# Side-chain changes in a helical minibinder against ArsR

The starting design was an 81-residue minibinder that laid two helices against the regulatory protein ArsR from Hyphomicrobiales. Nothing was measured in the laboratory: all structures and outcomes here were computed predictions.

Target sequence: MKIVLDKSSTETVADLAQLGIDDEAAARICAALGHPVRIRIIRQLMMEDACCCKDIVGKLDLAQSTVSQHLKVLVQAGLIDYRPERQSSRYSVNWQQLNAVRTHFASFKSRCCG

Starting design: SLEREEQRLKANIRTFRRIIRILQEEIRKLEEELKEIEGGEGEAARKLRRMIDRLKDFLELFKDILEFFKKAREQVIKEMQ

Folding the sequences together gives this model.
């Protein structure tokens, strides 16, 4: 089943991200984080604050198609943001989403076994 | 099935342990670089400190996720018995 968002839903999604994430979103994010190449991409974006695909390809010494596939997974998981620019596409870390994920898993640590 | 879920959790645990080791090594390397320029209080040292802090936060997230998977696996193993 395909999830379809309209423009008014975009603001609602941002509000829900501030309220935390549910277990399904947490599972998708963990799957996205569970690949060493994607960790390398995130690390590169943390170092540069924002990068285009060509910069990432050059730094990782991987095929552009491979890097693009991993970037798509990270964008779909909400871990990085995509911003089209005139001559290039820029990617950056979604710090709000990372904080929400951190808070989600931290809540498990602070609770006794339930 | 419970056996399939246990195997998925086991694979996730293995993967996240590997990523934790990678992040720990990266942090150690950056901390070593920072010591080499500790006398320089310029922009390069400040950027390196910020990167180290970001990676440490990222590392703590992976440690939290790993612990969650380990506890989930323990629960599944109990249910299989």
């Amino acid at each position: 089943m395909k999830i379809v968002l309209d423009k008014s839903s975009t603001e609602t999604v941002a509000d829900l991200a501030q309220l935390g994430i549910d277990d399904e979103a947490a599972a998708r994010i963990c799957a996205a984080l569970g690949h060493p190449v994607r960790i390398r991409i995130i690390r590169q974006l943390m170092m540069e604050d924002a990068c285009c695909c060509k910069d990432i390809v050059g730094k990782l010494d991987l095929a552009q198609s491979t890097v693009s596939q991993h970037l798509k997974v990270l964008v779909q998981a909400g871990l990085i943001d995509y911003r089209p620019e005139r001559q290039s596409s820029r990617y950056s870390v979604n710090w709000q989403q990372l904080n929400a994920v951190r808070t989600h898993f931290a809540s498990f640590k602070s609770r006794c076994c339930g | 099935s419970l056996e399939r879920e246990e195997q998925r959790l086991k694979a996730n645990i293995r993967t996240f342990r590997r990523i934790i080791r990678i992040l720990q090594e990266e942090i150690r390397k950056l901390e070593e670089e920072l010591k080499e320029i500790e006398g320089g209080e310029g922009e390069a040292a400040r950027k390196l400190r910020r990167m180290i802090d970001r990676l440490k936060d990222f590392l703590e997230l992976f440690k939290d996720i790993l612990e969650f998977f380990k506890k989930a696996r323990e629960q599944v193993i109990k249910e299989m018995q």

On the binder's first helix, Thr15, Phe16 and Ile19 gathered around target Gly34, while Leu23 met target Ile39 and Glu26 paired with target Arg43. The second helix set Phe58, Leu61, Phe62, Ile65, Phe68 and Phe69 against a largely hydrophobic surface. Alongside them, binder Arg54, Asp57 and Asp64 formed salt bridges with target Asp49, Arg102 and Lys109, respectively.

Each design was compared with the baseline, the best design up to that point. All changes were made in the binder.

## Glu26Ala

Glu26Ala was favored by the calculation and became the baseline. The first-helix glutamate had formed a salt bridge with target Arg43, which alanine only grazed. The contacts did not explain the gain, though an exposed ion pair may fail to repay the cost of desolvating and ordering its partners.

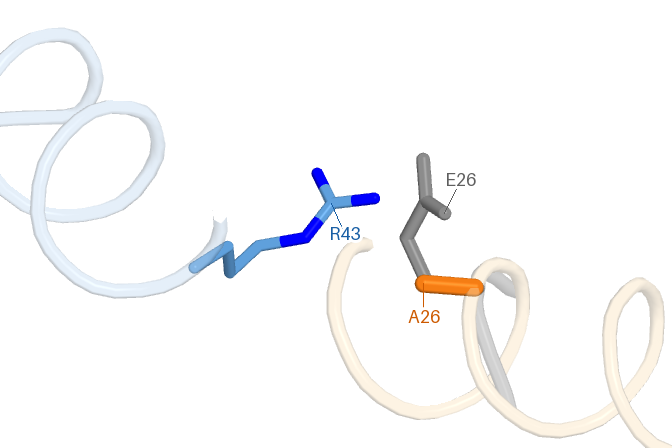
Glu26Ala beside target Arg43, with the old side chain in gray, the new one in orange and the target's residues in blue. These views use one predicted model apiece and draw its polar contacts as dashes; the text goes by what most predictions agree on, which may be fewer bonds.

## Phe16His

With Phe16His, predicted binding was much weaker. The phenyl ring on the first helix had rested against target Leu33 and Gly34, and the variant could not be placed reliably. Histidine's polar ring was probably a poor match for this nonpolar patch.

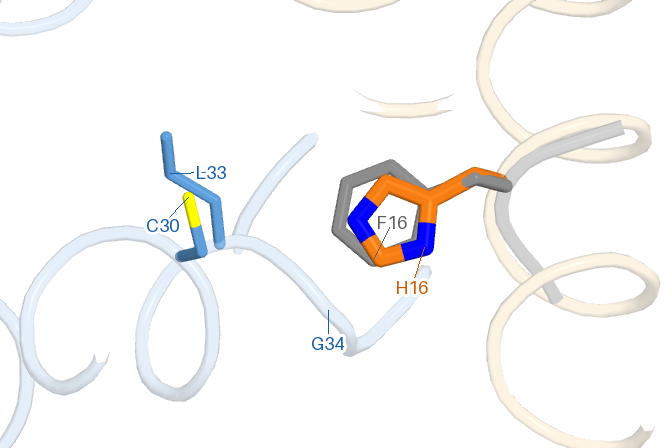
Phe16His with target Cys30, Leu33 and Gly34.

## Phe58Ile

Phe58Ile was strongly disfavored by the calculation. From the second helix, phenylalanine had reached target Leu33, Ile39, Ile42, Met46 and Leu98; with isoleucine, no dependable complex emerged. Hydrophobicity alone seemed insufficient, since a short, branched chain cannot span the same surface as a ring.

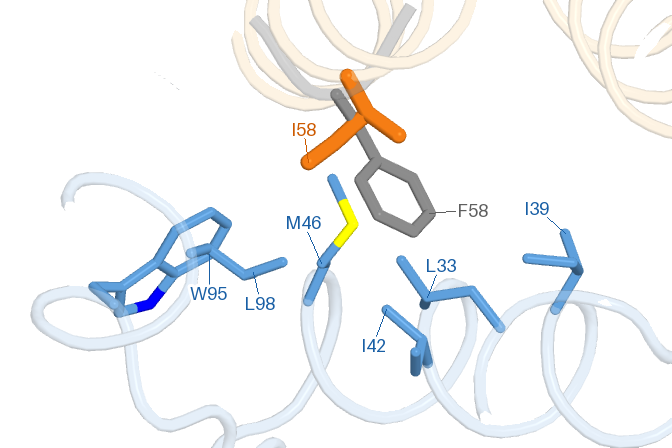
Phe58Ile among target Leu33, Ile39, Ile42, Met46, Trp95 and Leu98.

## Arg54Lys

Computed binding went down with Arg54Lys. On the second helix, arginine had lain against target Met46 and Trp95, hydrogen-bonded to the Met46 backbone and formed a salt bridge with Asp49. Lysine kept only the Trp95 contact despite its positive charge, suggesting that the reach and geometry of the guanidinium group mattered.

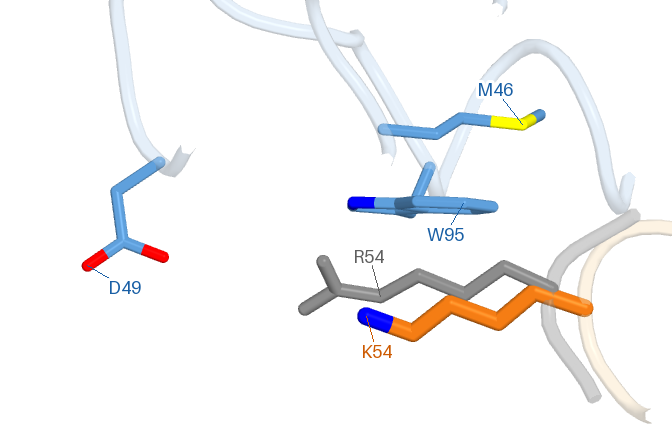
Arg54Lys with target Met46, Asp49 and Trp95.

## Leu55Arg

Leu55Arg was predicted to be highly deleterious. In the baseline, this second-helix leucine only brushed target Arg43 and Met46, yet its replacement left the binding mode uncertain. A positive charge near target Arg43 may have been repelled, or the binder's own packing may have suffered.

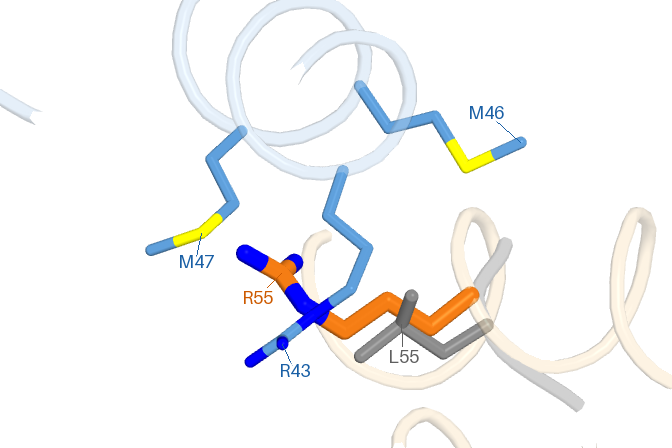
Leu55Arg, overlaid on the earlier design's pose, near target Arg43, Met46 and Met47.

## Arg54His

Predicted binding was weaker for Arg54His. Histidine still touched target Trp95 but gave up the Asp49 salt bridge and the interactions with Met46. Being shorter and mostly uncharged, it presumably could not stand in for arginine's polar end.

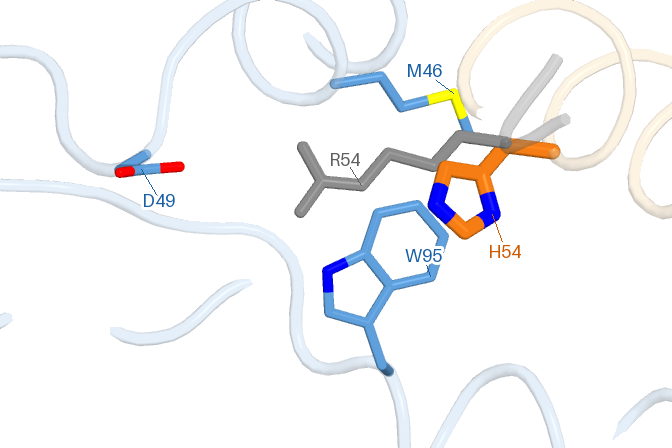
Arg54His beside target Met46, Asp49 and Trp95.

## Arg54Ser

Arg54Ser sent computed binding sharply down. Arginine's network with target Met46, Asp49 and Trp95 gave way to an unreliable placement. Serine was probably too small to preserve even the Trp95 contact that lysine and histidine had retained.

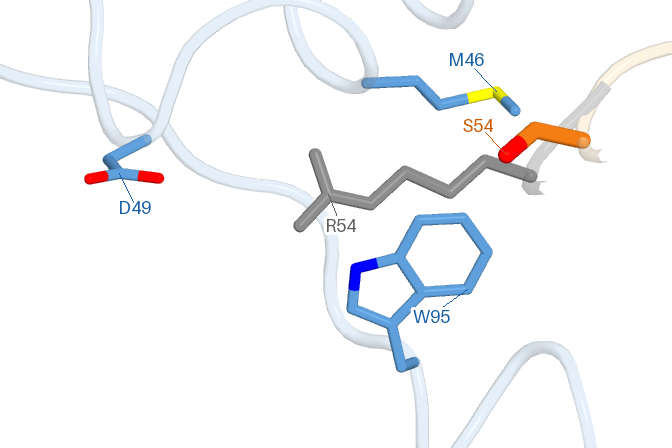
Arg54Ser near target Met46, Asp49 and Trp95.

## Arg54Pro

The calculation heavily disfavored Arg54Pro, and it found no convincing bound arrangement. Proline offered no substitute for arginine's bonds to target Met46 and Asp49. Lacking a backbone amide hydrogen, it may also have distorted the second helix.

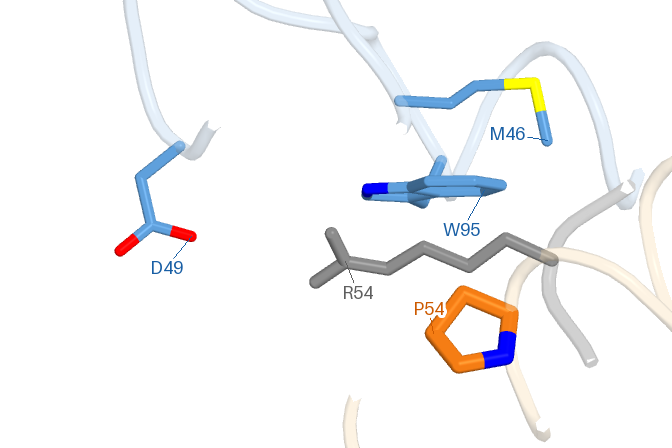
Arg54Pro with target Met46, Asp49 and Trp95.

## Ile22Met

Predicted binding was much stronger with Ile22Met, which joined Glu26Ala in the baseline. Isoleucine on the first helix had scarcely reached target Arg43, whereas methionine settled against target Pro36. Its longer, flexible chain plausibly found nonpolar surface that the branched residue could not.

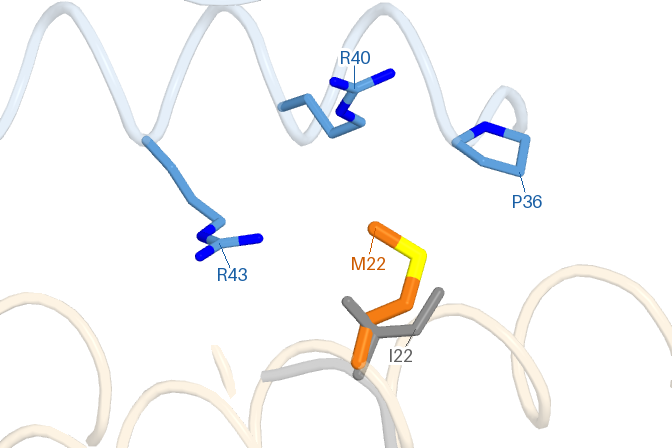
Ile22Met with target Pro36, Arg40 and Arg43.

## Lys71Val

Lys71Val was predicted to be neutral and was not kept. Lysine, late in the second helix, had made only glancing contact with target Cys112, and valine had no persistent partner. The position appeared to contribute little to recognition.

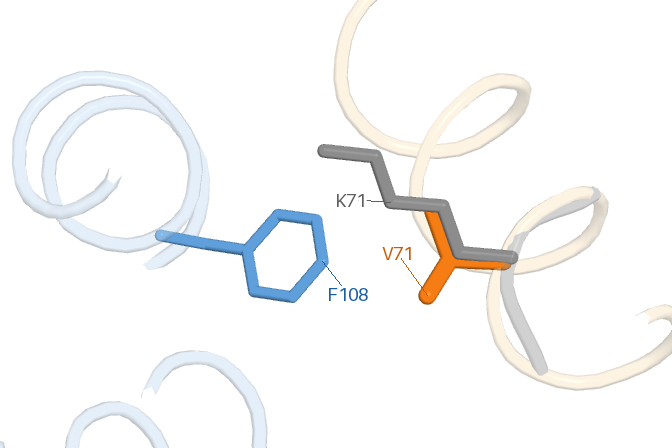
Lys71Val near target Phe108, with the old binder overlaid on the new pose.

## Phe68Ile

Computed binding fell steeply with Phe68Ile. The second-helix ring had nestled against target Phe105 and Phe108, and the variant had no well-defined position on the target. Isoleucine likely lacked the reach and flat face that suited this aromatic cluster.

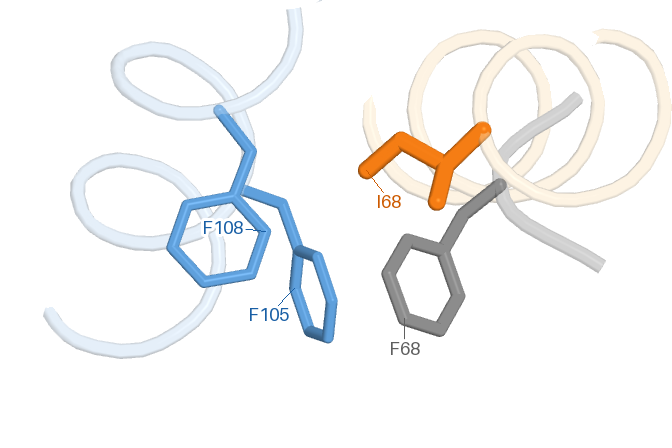
Phe68Ile beside target Phe105 and Phe108.

## Leu23Tyr

Leu23Tyr was strongly disfavored by the calculation. In the baseline, this first-helix leucine leaned on target Arg43; with tyrosine, the complex could not be modelled with confidence. The larger ring may have crowded the site or buried its hydroxyl without a partner.

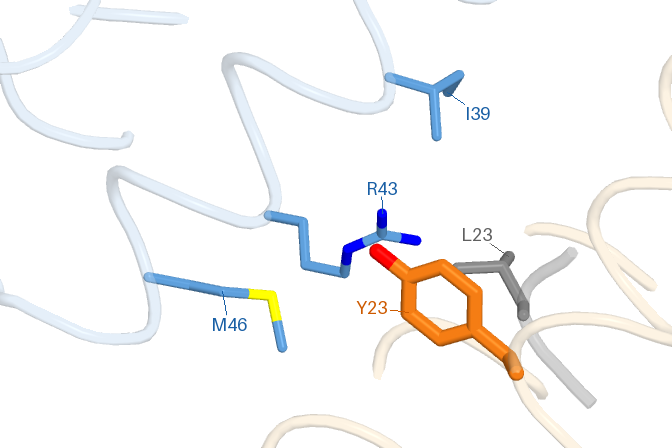
Leu23Tyr with target Ile39, Arg43 and Met46.

## Phe68Leu

For Phe68Leu, predicted binding was far weaker. Where phenylalanine had engaged target Phe105 and Phe108, leucine yielded no trustworthy pose. Moving the branch point fared no better than isoleucine had, which pointed to the missing ring as the likely cause.

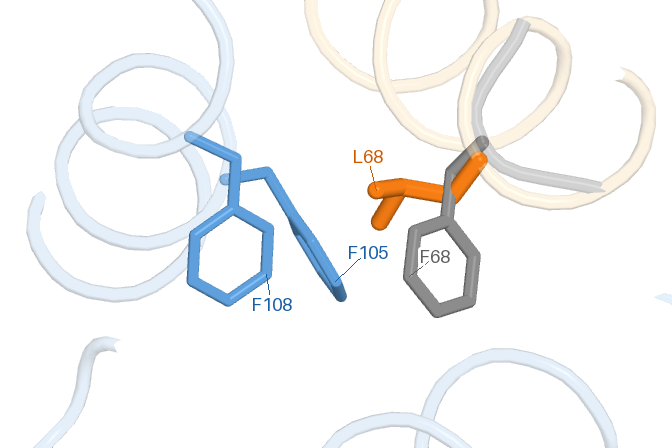
Phe68Leu with target Phe105 and Phe108.

## Phe68Met

Phe68Met was predicted to be deleterious. Methionine preserved the contacts with target Phe105 and Phe108, although elsewhere binder Met51 lost its contact with target Met46. The penalty was smaller than for isoleucine or leucine, perhaps because a long, polarizable chain partly imitated the ring.

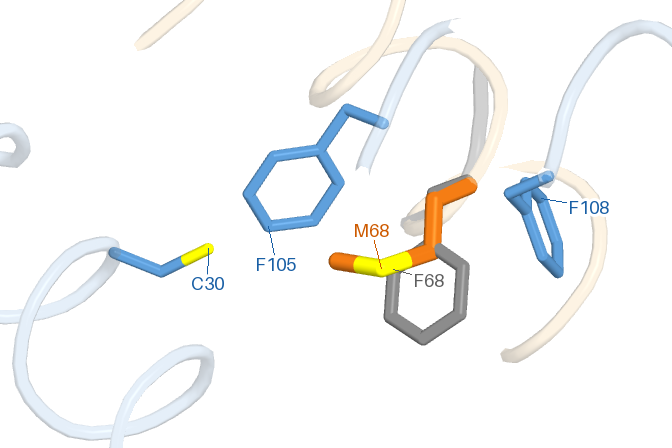
Phe68Met near target Cys30, Phe105 and Phe108.

## Met51Tyr

Computed binding went up with Met51Tyr, and the change was added to the baseline. Like methionine, the second-helix tyrosine lay against target Met46 and Met47. Nearby, binder Arg50 gained a salt bridge with target Asp49, and binder Leu55 closed onto target Arg43. The rigid ring may have seated this end of the helix more snugly.

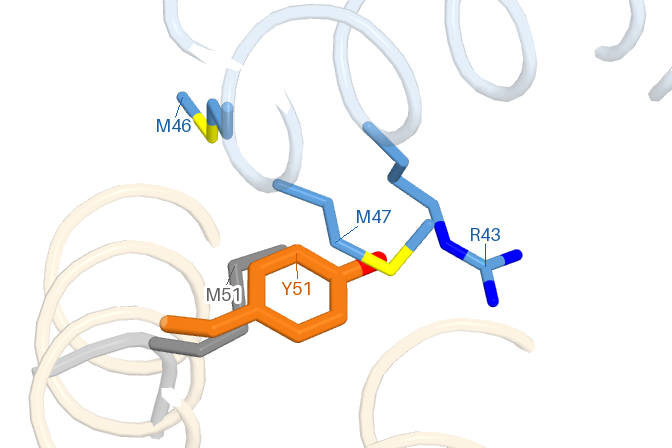
Met51Tyr with target Arg43, Met46 and Met47.

## Asp64Leu

Asp64Leu left predicted binding about the same and was not carried forward. On the second helix, leucine kept the contact with target Phe105 and traded the Lys109 salt bridge for contact with Ala106. Binder Asp57 also lost its pairing with target Arg102, and binder Phe58 its contact with target Leu98. The new packing may have roughly offset these losses.

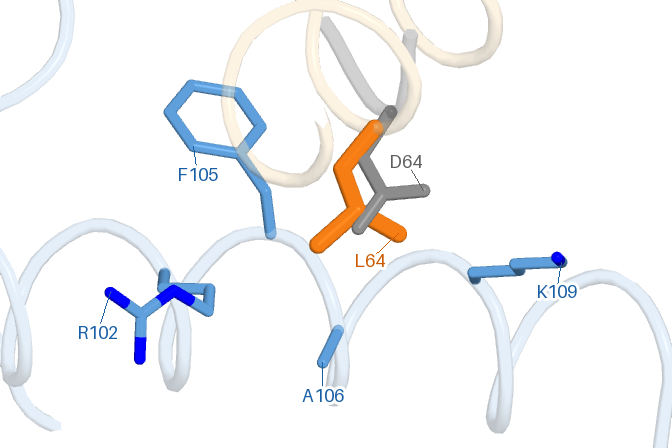
Asp64Leu with target Arg102, Phe105, Ala106 and Lys109.

## The resulting design

The best design overall was Ile22Met/Glu26Ala/Met51Tyr, with much stronger predicted binding than the start and a confidently modelled interface. The contact between binder Met22 and target Pro36 was not evident in this final complex, so it remained a tentative explanation for that change's benefit.

Final design: SLEREEQRLKANIRTFRRIIRMLQEAIRKLEEELKEIEGGEGEAARKLRRYIDRLKDFLELFKDILEFFKKAREQVIKEMQ

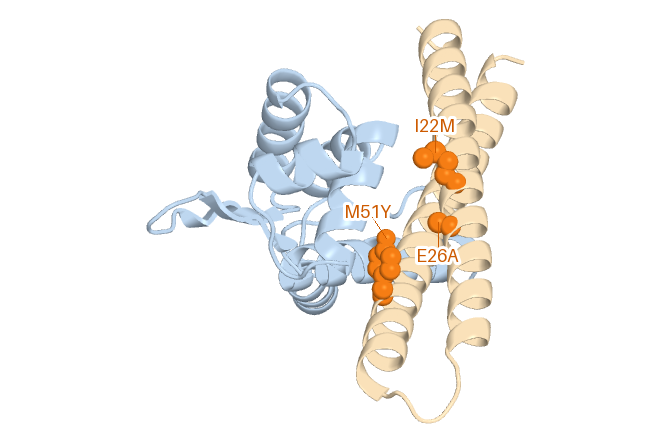
The whole final complex, with the target in pale blue, the binder in pale orange and the side chains of Ile22Met/Glu26Ala/Met51Tyr as orange spheres.

## What this target wants from a binder

The predictions favored phenylalanine at three binder positions: 16 against target Leu33 and Gly34, 58 in the hydrophobic patch around target Ile39 and Ile42, and 68 beside target Phe105 and Phe108. They also favored arginine at 54, the only residue tried there that linked target Asp49 with the Met46 backbone. Around these anchors, methionine at 22, alanine at 26 and tyrosine at 51 improved computed binding.

The changes to avoid, by the same predictions, were polar or aliphatic substitutes at the ring positions where they were tried, any of the tested replacements for Arg54, tyrosine for Leu23 and arginine for Leu55. Salt bridges were not equally valuable: those of binder Glu26 and Asp64 could be given up without predicted cost, whereas every change to Arg54, which combined its ion pair with packing and a backbone hydrogen bond, was disfavored.